# Side-chain replacements in a minibinder against a Chloroflexia ester cyclase

The starting design is a 93-residue helical minibinder that rests mainly on its first helix against an ester cyclase from a Chloroflexia bacterium.

Target sequence: MMQTKDAPATTERGRRKSDRTRAMLSAYLEDLLSGDDFGRHMAEDVTFTTMETGDVTHGRDDVVGLITFMHHQAFDASPVVRTLIVDDGQAALEADFVATHTGEFAGIGPTGRQVSVPYAITYDIEDDSITALRMYMAMTSLVGQLQEG

Starting binder sequence: SEEEDERTRELLTLGSVRVSFPPGAALQAKGPNLRRHRRKLRRILREYEEIREGASEEVKEDADKAIENAKRVIKFVEGAMERDREEQRRKRQ

This is the structural model for those sequences.
Amino acid sequence: MMQTKDAPATTERGRRKSDRTRAMLSAYLEDLLSGDDFGRHMAEDVTFTTMETGDVTHGRDDVVGLITFMHHQAFDASPVVRTLIVDDGQAALEADFVATHTGEFAGIGPTGRQVSVPYAITYDIEDDSITALRMYMAMTSLVGQLQEG
Amino acid sequence: SEEEDERTRELLTLGSVRVSFPPGAALQAKGPNLRRHRRKLRRILREYEEIREGASEEVKEDADKAIENAKRVIKFVEGAMERDREEQRRKRQ
């Protein structure tokens, strides 16, 4: 990349912050996948927005509850990460929601069907904590896969 | 029309997704958050009832299932609210 007149100090500080952000997100994803306390990486007033519907879930307890519901209660999920891009104060994840339908979701009792739906999440990050998640996922496709059986 | 029926099914499906999230959050929710969840669910139920009013016979059964599910989820959240109120009463004694 082309060098700037402020590059050495600014670039190094930016690199260190971006490295810490990536380390935090990696720990968050590891906690989530292993069933550990992934909420420890979130701000108390974090928001989770379901972009397809515009619904916002407010607060760490409710956001943790929502994510736990999707990964461990309605589904037994093992998401497959495709891409993780991290920048200063921001990140983007591209993944597949790969899961088995094990609990009630969208009025549909457990079918045992396996689903795979691609999705993306963007993150706002401040002081090494997630302050916002925005999920881009076609939930109608998810429901459609449950109804194919 | 088939286009109108497809649009109706999409709205019902999205609503069914929306009503699933408050029960998940309610596992950890207390007082004020439970009331917020109930308000949101009641809004969705009204939306469903409006959708059903204009629905063709082809999709009316789908709308009825969505309404029944929303009512059941509201009842679940109301139960959580009652348990929370009872717990608060015991703490004051």

On binder helix 1, V17, S20 and F21 cover a hydrophobic patch that includes target L66, F69, M70, F105 and M139, while T13, L14 and S16 pack nearby. Binder R18 and K40 form salt bridges with target D55, and binder R72 forms one with target E104.

All structures are computed, and the effect of each replacement is inferred from them rather than measured. Each variant is compared with its parent, the best design up to that point.

## 1. S20F

The S20F variant is predicted to bind the target worse. Binder S20 packs against target F69 and F105 and hydrogen-bonds to the backbone of target A106. Phenylalanine gives up these interactions and lies against target A106 and G107, and the salt bridge from binder R18 is also lost. The site appears to suit a small polar side chain, so the starting design remains the parent.

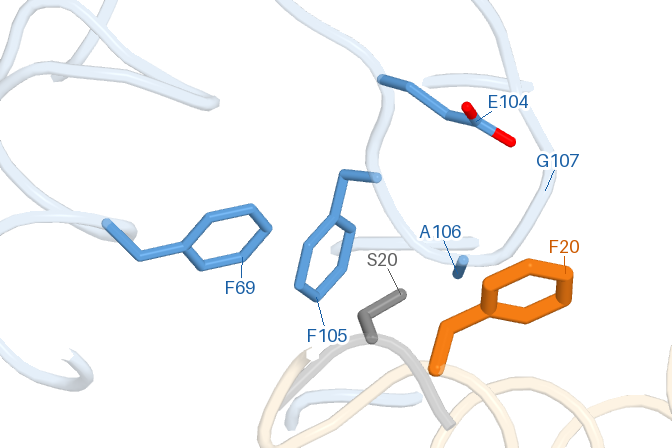
Binder S20F beside target F69, F105, A106 and G107, with the old side chain gray, the new one orange and target residues blue. Throughout, dashed lines are the polar contacts of just the one model drawn; some don't hold up in repeat predictions, and the text doesn't count them.

## 2. Q28R+A29S

The binder is altered by Q28R+A29S, and its predicted grip on the target tightens. Binder Q28 only grazes target D61, whereas R28 packs against target D61 and V64. In the adjoining loop, S29 turns a marginal contact with target D62 into a hydrogen bond. A positive charge and a hydroxyl both plausibly suit this acidic surface, though their contributions cannot be separated. Both are carried forward.

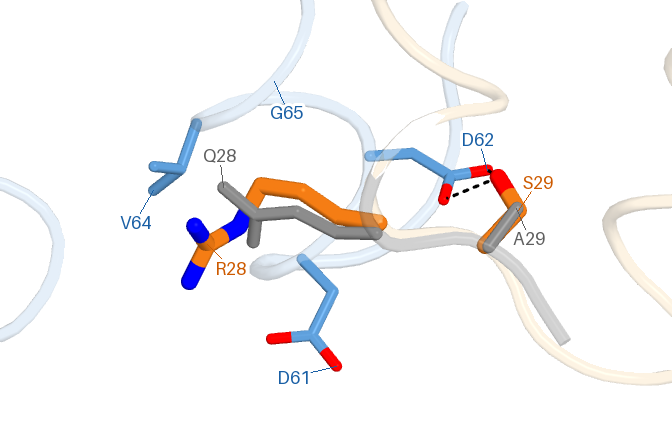
Binder Q28R+A29S with target D61, D62, V64 and G65.

## 3. A25L+K40Q

If A25L+K40Q is made, binding is likely to be comparable. Binder L25 extends alanine's contact with target D62 to target G65 and L66, while position 40 stays at the margin of the interface. However, binder F21 loses target T50 and M139, which may offset the added packing. The parent is retained.

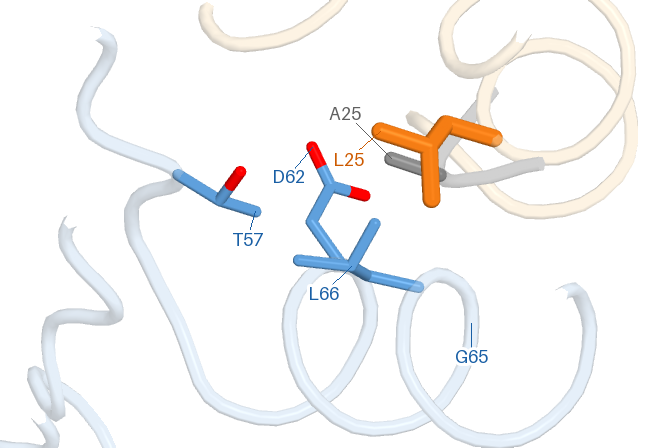
Binder A25L with target T57, D62, G65 and L66.

## 4. P22I

Introducing P22I greatly raises the predicted affinity. Neither side chain contacts the target steadily, so direct contacts do not explain the gain. Proline lacks a backbone amide hydrogen and strains helices, and its removal may let helix 1 settle more favorably. Among several shifts elsewhere, binder F21 gains target F69 and binder N33 gains target H58. This variant becomes the parent.

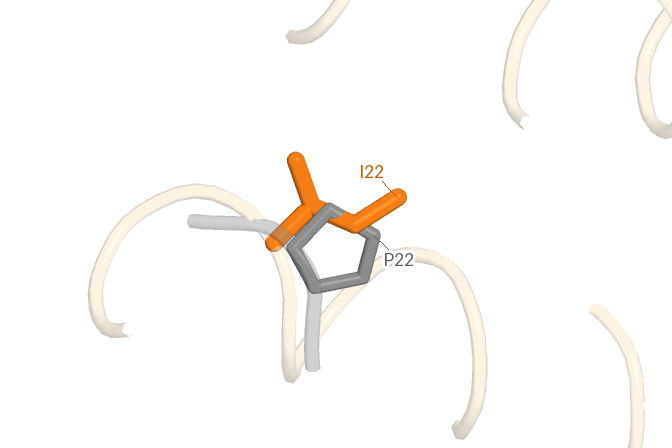
Binder P22I, with no target residue near enough to be drawn.

## 5. R36A+H37N

The R36A+H37N variant is expected to bind less well. On binder helix 2, R36 packs against target H58 and H37 hydrogen-bonds to target D62. Alanine loses the former contact, and asparagine only brushes the aspartate. Either loss could be responsible, and neither replacement is kept.

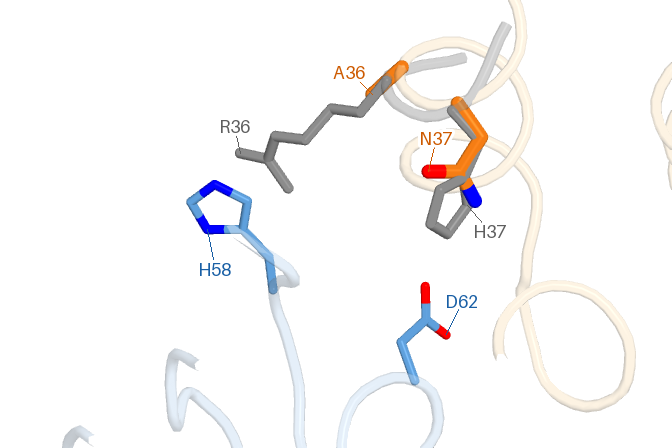
Binder R36A+H37N with target H58 and D62.

## 6. K75E

Altering the binder by K75E leaves its modelled grip much as it was. Position 75, on helix 3, has no steady target contact with either side chain, which probably explains why a charge reversal is tolerated. The parent stands.

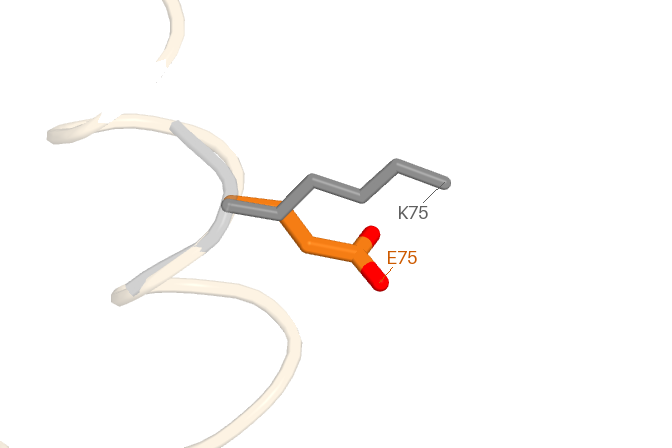
Binder K75E, with no target residue within drawing range.

## 7. R35K+G79E

With R35K+G79E, binding is likely to be similar to the parent's. These binder positions, on helices 2 and 3, do not engage the target before or after replacement. Binder N33 gains a hydrogen bond to target D62 without evident benefit, and the pair is set aside.

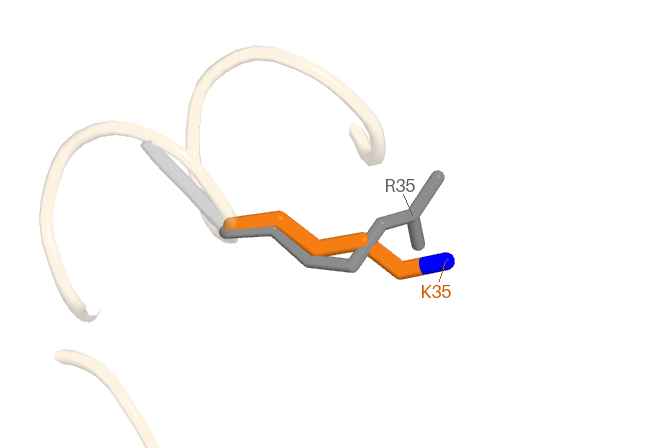
Binder R35K, with no target residue close enough to show.

## 8. N33V+K40R

Introducing N33V+K40R sharply lowers the computed affinity. Binder N33 packs against target H58 and D62 and hydrogen-bonds to the H58 backbone; valine cannot make that side-chain bond and scarcely reaches D62. Binder K40 packs against target D55 and bonds to the backbone of target V56, whereas R40 only skims both. Helix 2 thus loses its hold on the target's strand, and the parent is retained.

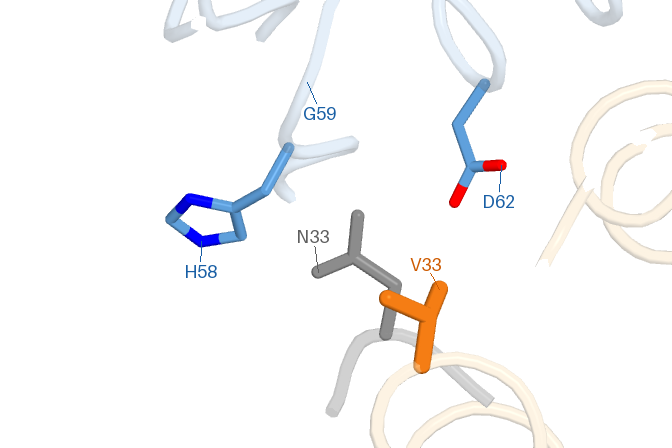
Binder N33V with target H58, G59 and D62.

## 9. A25G

The A25G variant is predicted to be a weaker binder. The methyl group of binder A25 packs against target D62, which glycine hardly reaches. Glycine also favors helices less than alanine or the leucine tolerated earlier, so both packing and helix stability may suffer. Alanine stays.

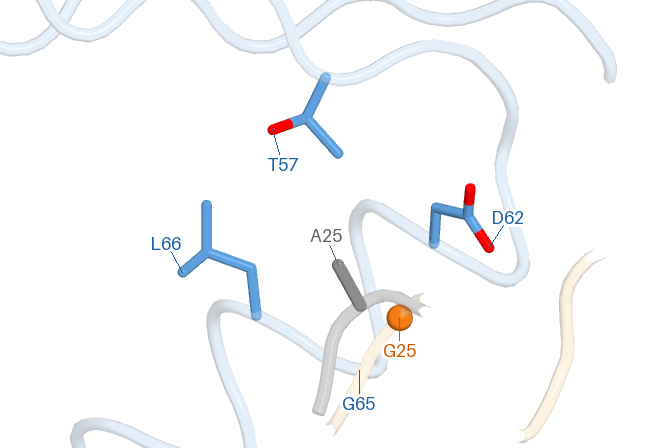
Binder A25G with target T57, D62, G65 and L66.

## 10. L11A+R36Q

The binder is altered by L11A+R36Q, and its predicted grip is essentially unchanged. Binder position 11 makes no steady target contact in either form. Q36 keeps only a trace of arginine's packing on target H58, suggesting that this contact contributes little. The parent is kept.

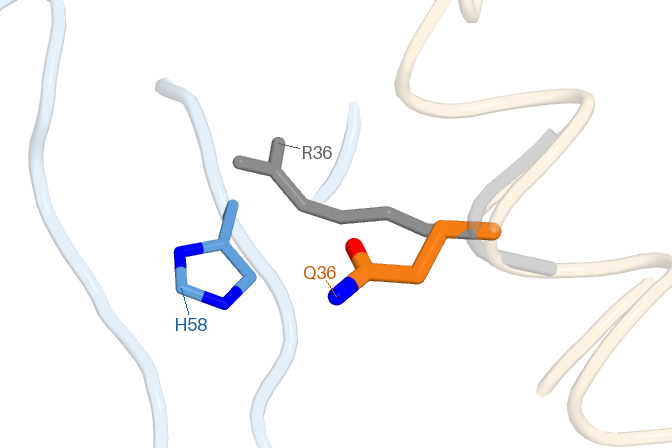
Binder R36Q with target H58.

## 11. K40R

If K40R is made alone, binding is likely to be comparable. Binder R40 preserves lysine's packing on target D55 and its bond to the target V56 backbone, and adds a salt bridge with D55. The large loss in variant 8 therefore probably stems from N33V, alone or in combination with R40. The parent keeps K40.

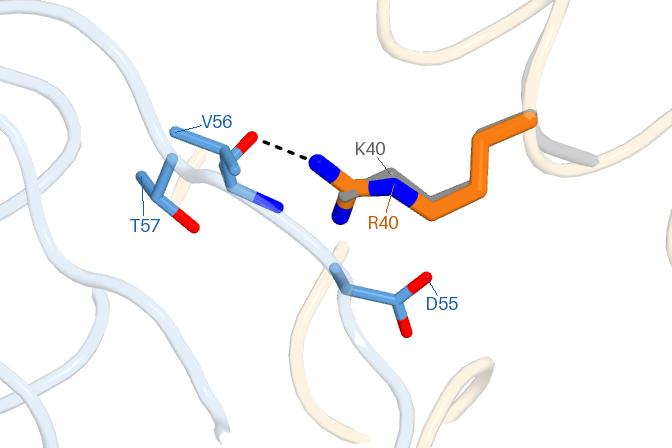
Binder K40R with target D55, V56 and T57.

## 12. R36E

Introducing R36E maintains the predicted affinity. Glutamate loses the contact with target H58, and binder N33 no longer packs against target H58 or D62. Since position 36 tolerates even a reversed charge, H37N becomes the likelier cause of the decline in variant 5, although it is not tested alone. The parent is unchanged.

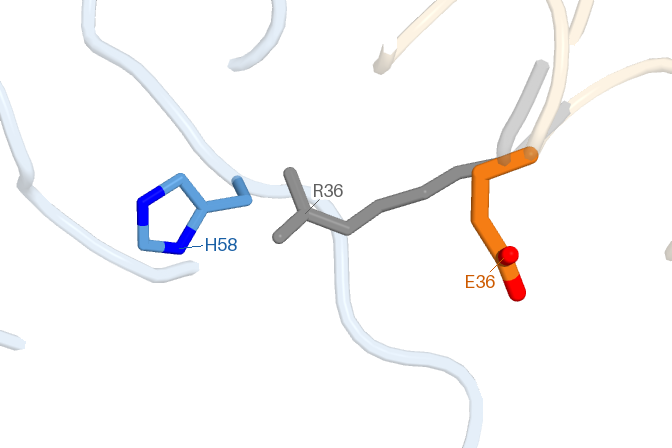
Binder R36E with target H58.

## 13. F21D+R36W

The F21D+R36W variant is expected to bind the target worse. Binder F21 packs against target L66, F69, M70, F105 and M139, of which aspartate retains only L66. Binder W36 keeps target H58 and adds target V56. Replacing an aromatic ring with a charge in a hydrophobic patch is the more plausible cause, but the two effects are not separated. Neither replacement is carried forward.

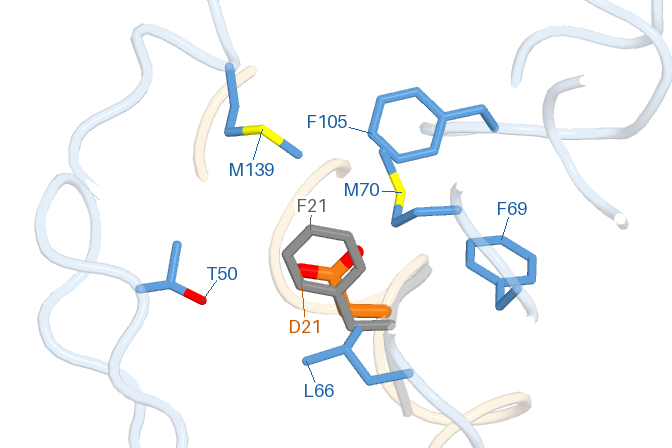
Binder F21D with target L66, F69, M70, F105 and M139.

## 14. S29R

Altering the binder by S29R loosens its modelled grip. Binder S29 hydrogen-bonds to target D62, while arginine finds no steady contact despite its complementary charge. A short donor seems to fit this loop position better than a long, flexible one, and serine is retained.

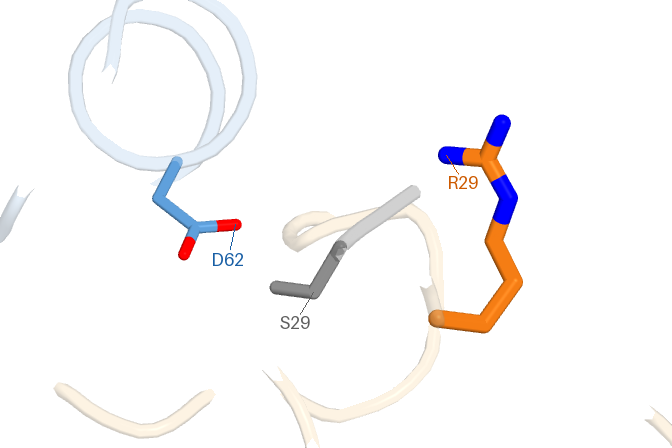
Binder S29R with target D62.

## 15. P23Y

If P23Y is made, binding is likely to be better. Binder P23 has no steady target contact, whereas Y23 packs against target F69. Binder L27 also reaches that ring, while binder F21 exchanges it for target M135. Both aromatic packing and the removal of another proline from helix 1 may contribute. The replacement is kept.

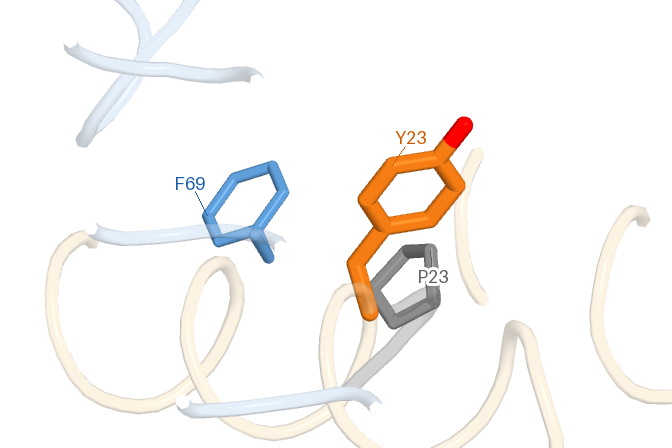
Binder P23Y with target F69.

## What the target wants from a binder

The best design overall carries P22I+P23Y+Q28R+A29S. It is predicted to bind far better than the start, with a confidently modelled interface.

Final binder sequence: SEEEDERTRELLTLGSVRVSFIYGAALRSKGPNLRRHRRKLRRILREYEEIREGASEEVKEDADKAIENAKRVIKFVEGAMERDREEQRRKRQ

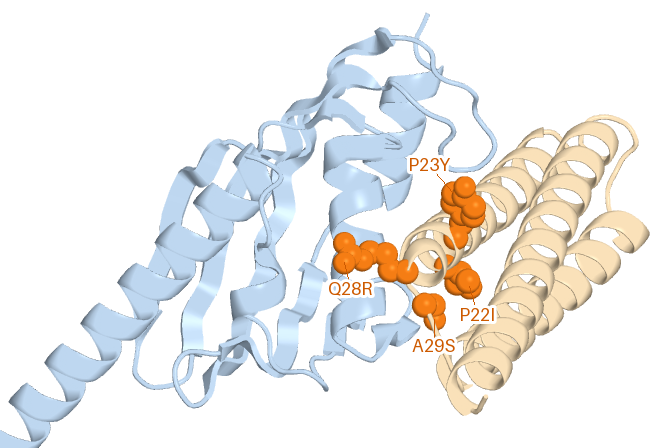
The final complex, with the target pale blue, the binder pale orange and the side chains that differ from the start as orange spheres.

The predictions favor a first helix that covers the target's hydrophobic patch, with a large nonpolar side chain at binder position 21, an aromatic at 23 against target F69, and isoleucine rather than proline at 22. Binder position 20 suits a small hydrogen-bond donor to the target A106 backbone, and position 25 suits alanine and appears to accept leucine.

Beside this patch, they favor polar partners for the target's acidic surface: binder R28 against target D61, and binder S29, N33 and H37 bonded to target D62. Binder N33 also bonds to the target H58 backbone, and either lysine or arginine at binder position 40 reaches the target V56 backbone. Binder V17 and the salt bridges from R18 and R72 remain in the final interface, but are untested by replacement.

The models disfavor phenylalanine at binder position 20, glycine at 25, arginine at 29 and proline at 22 or 23. On the evidence of paired replacements, a charge at 21 and the loss of hydrogen bonding at 33 or 37 are also best avoided. Binder positions 11, 35, 36, 75 and 79 appear comparatively permissive.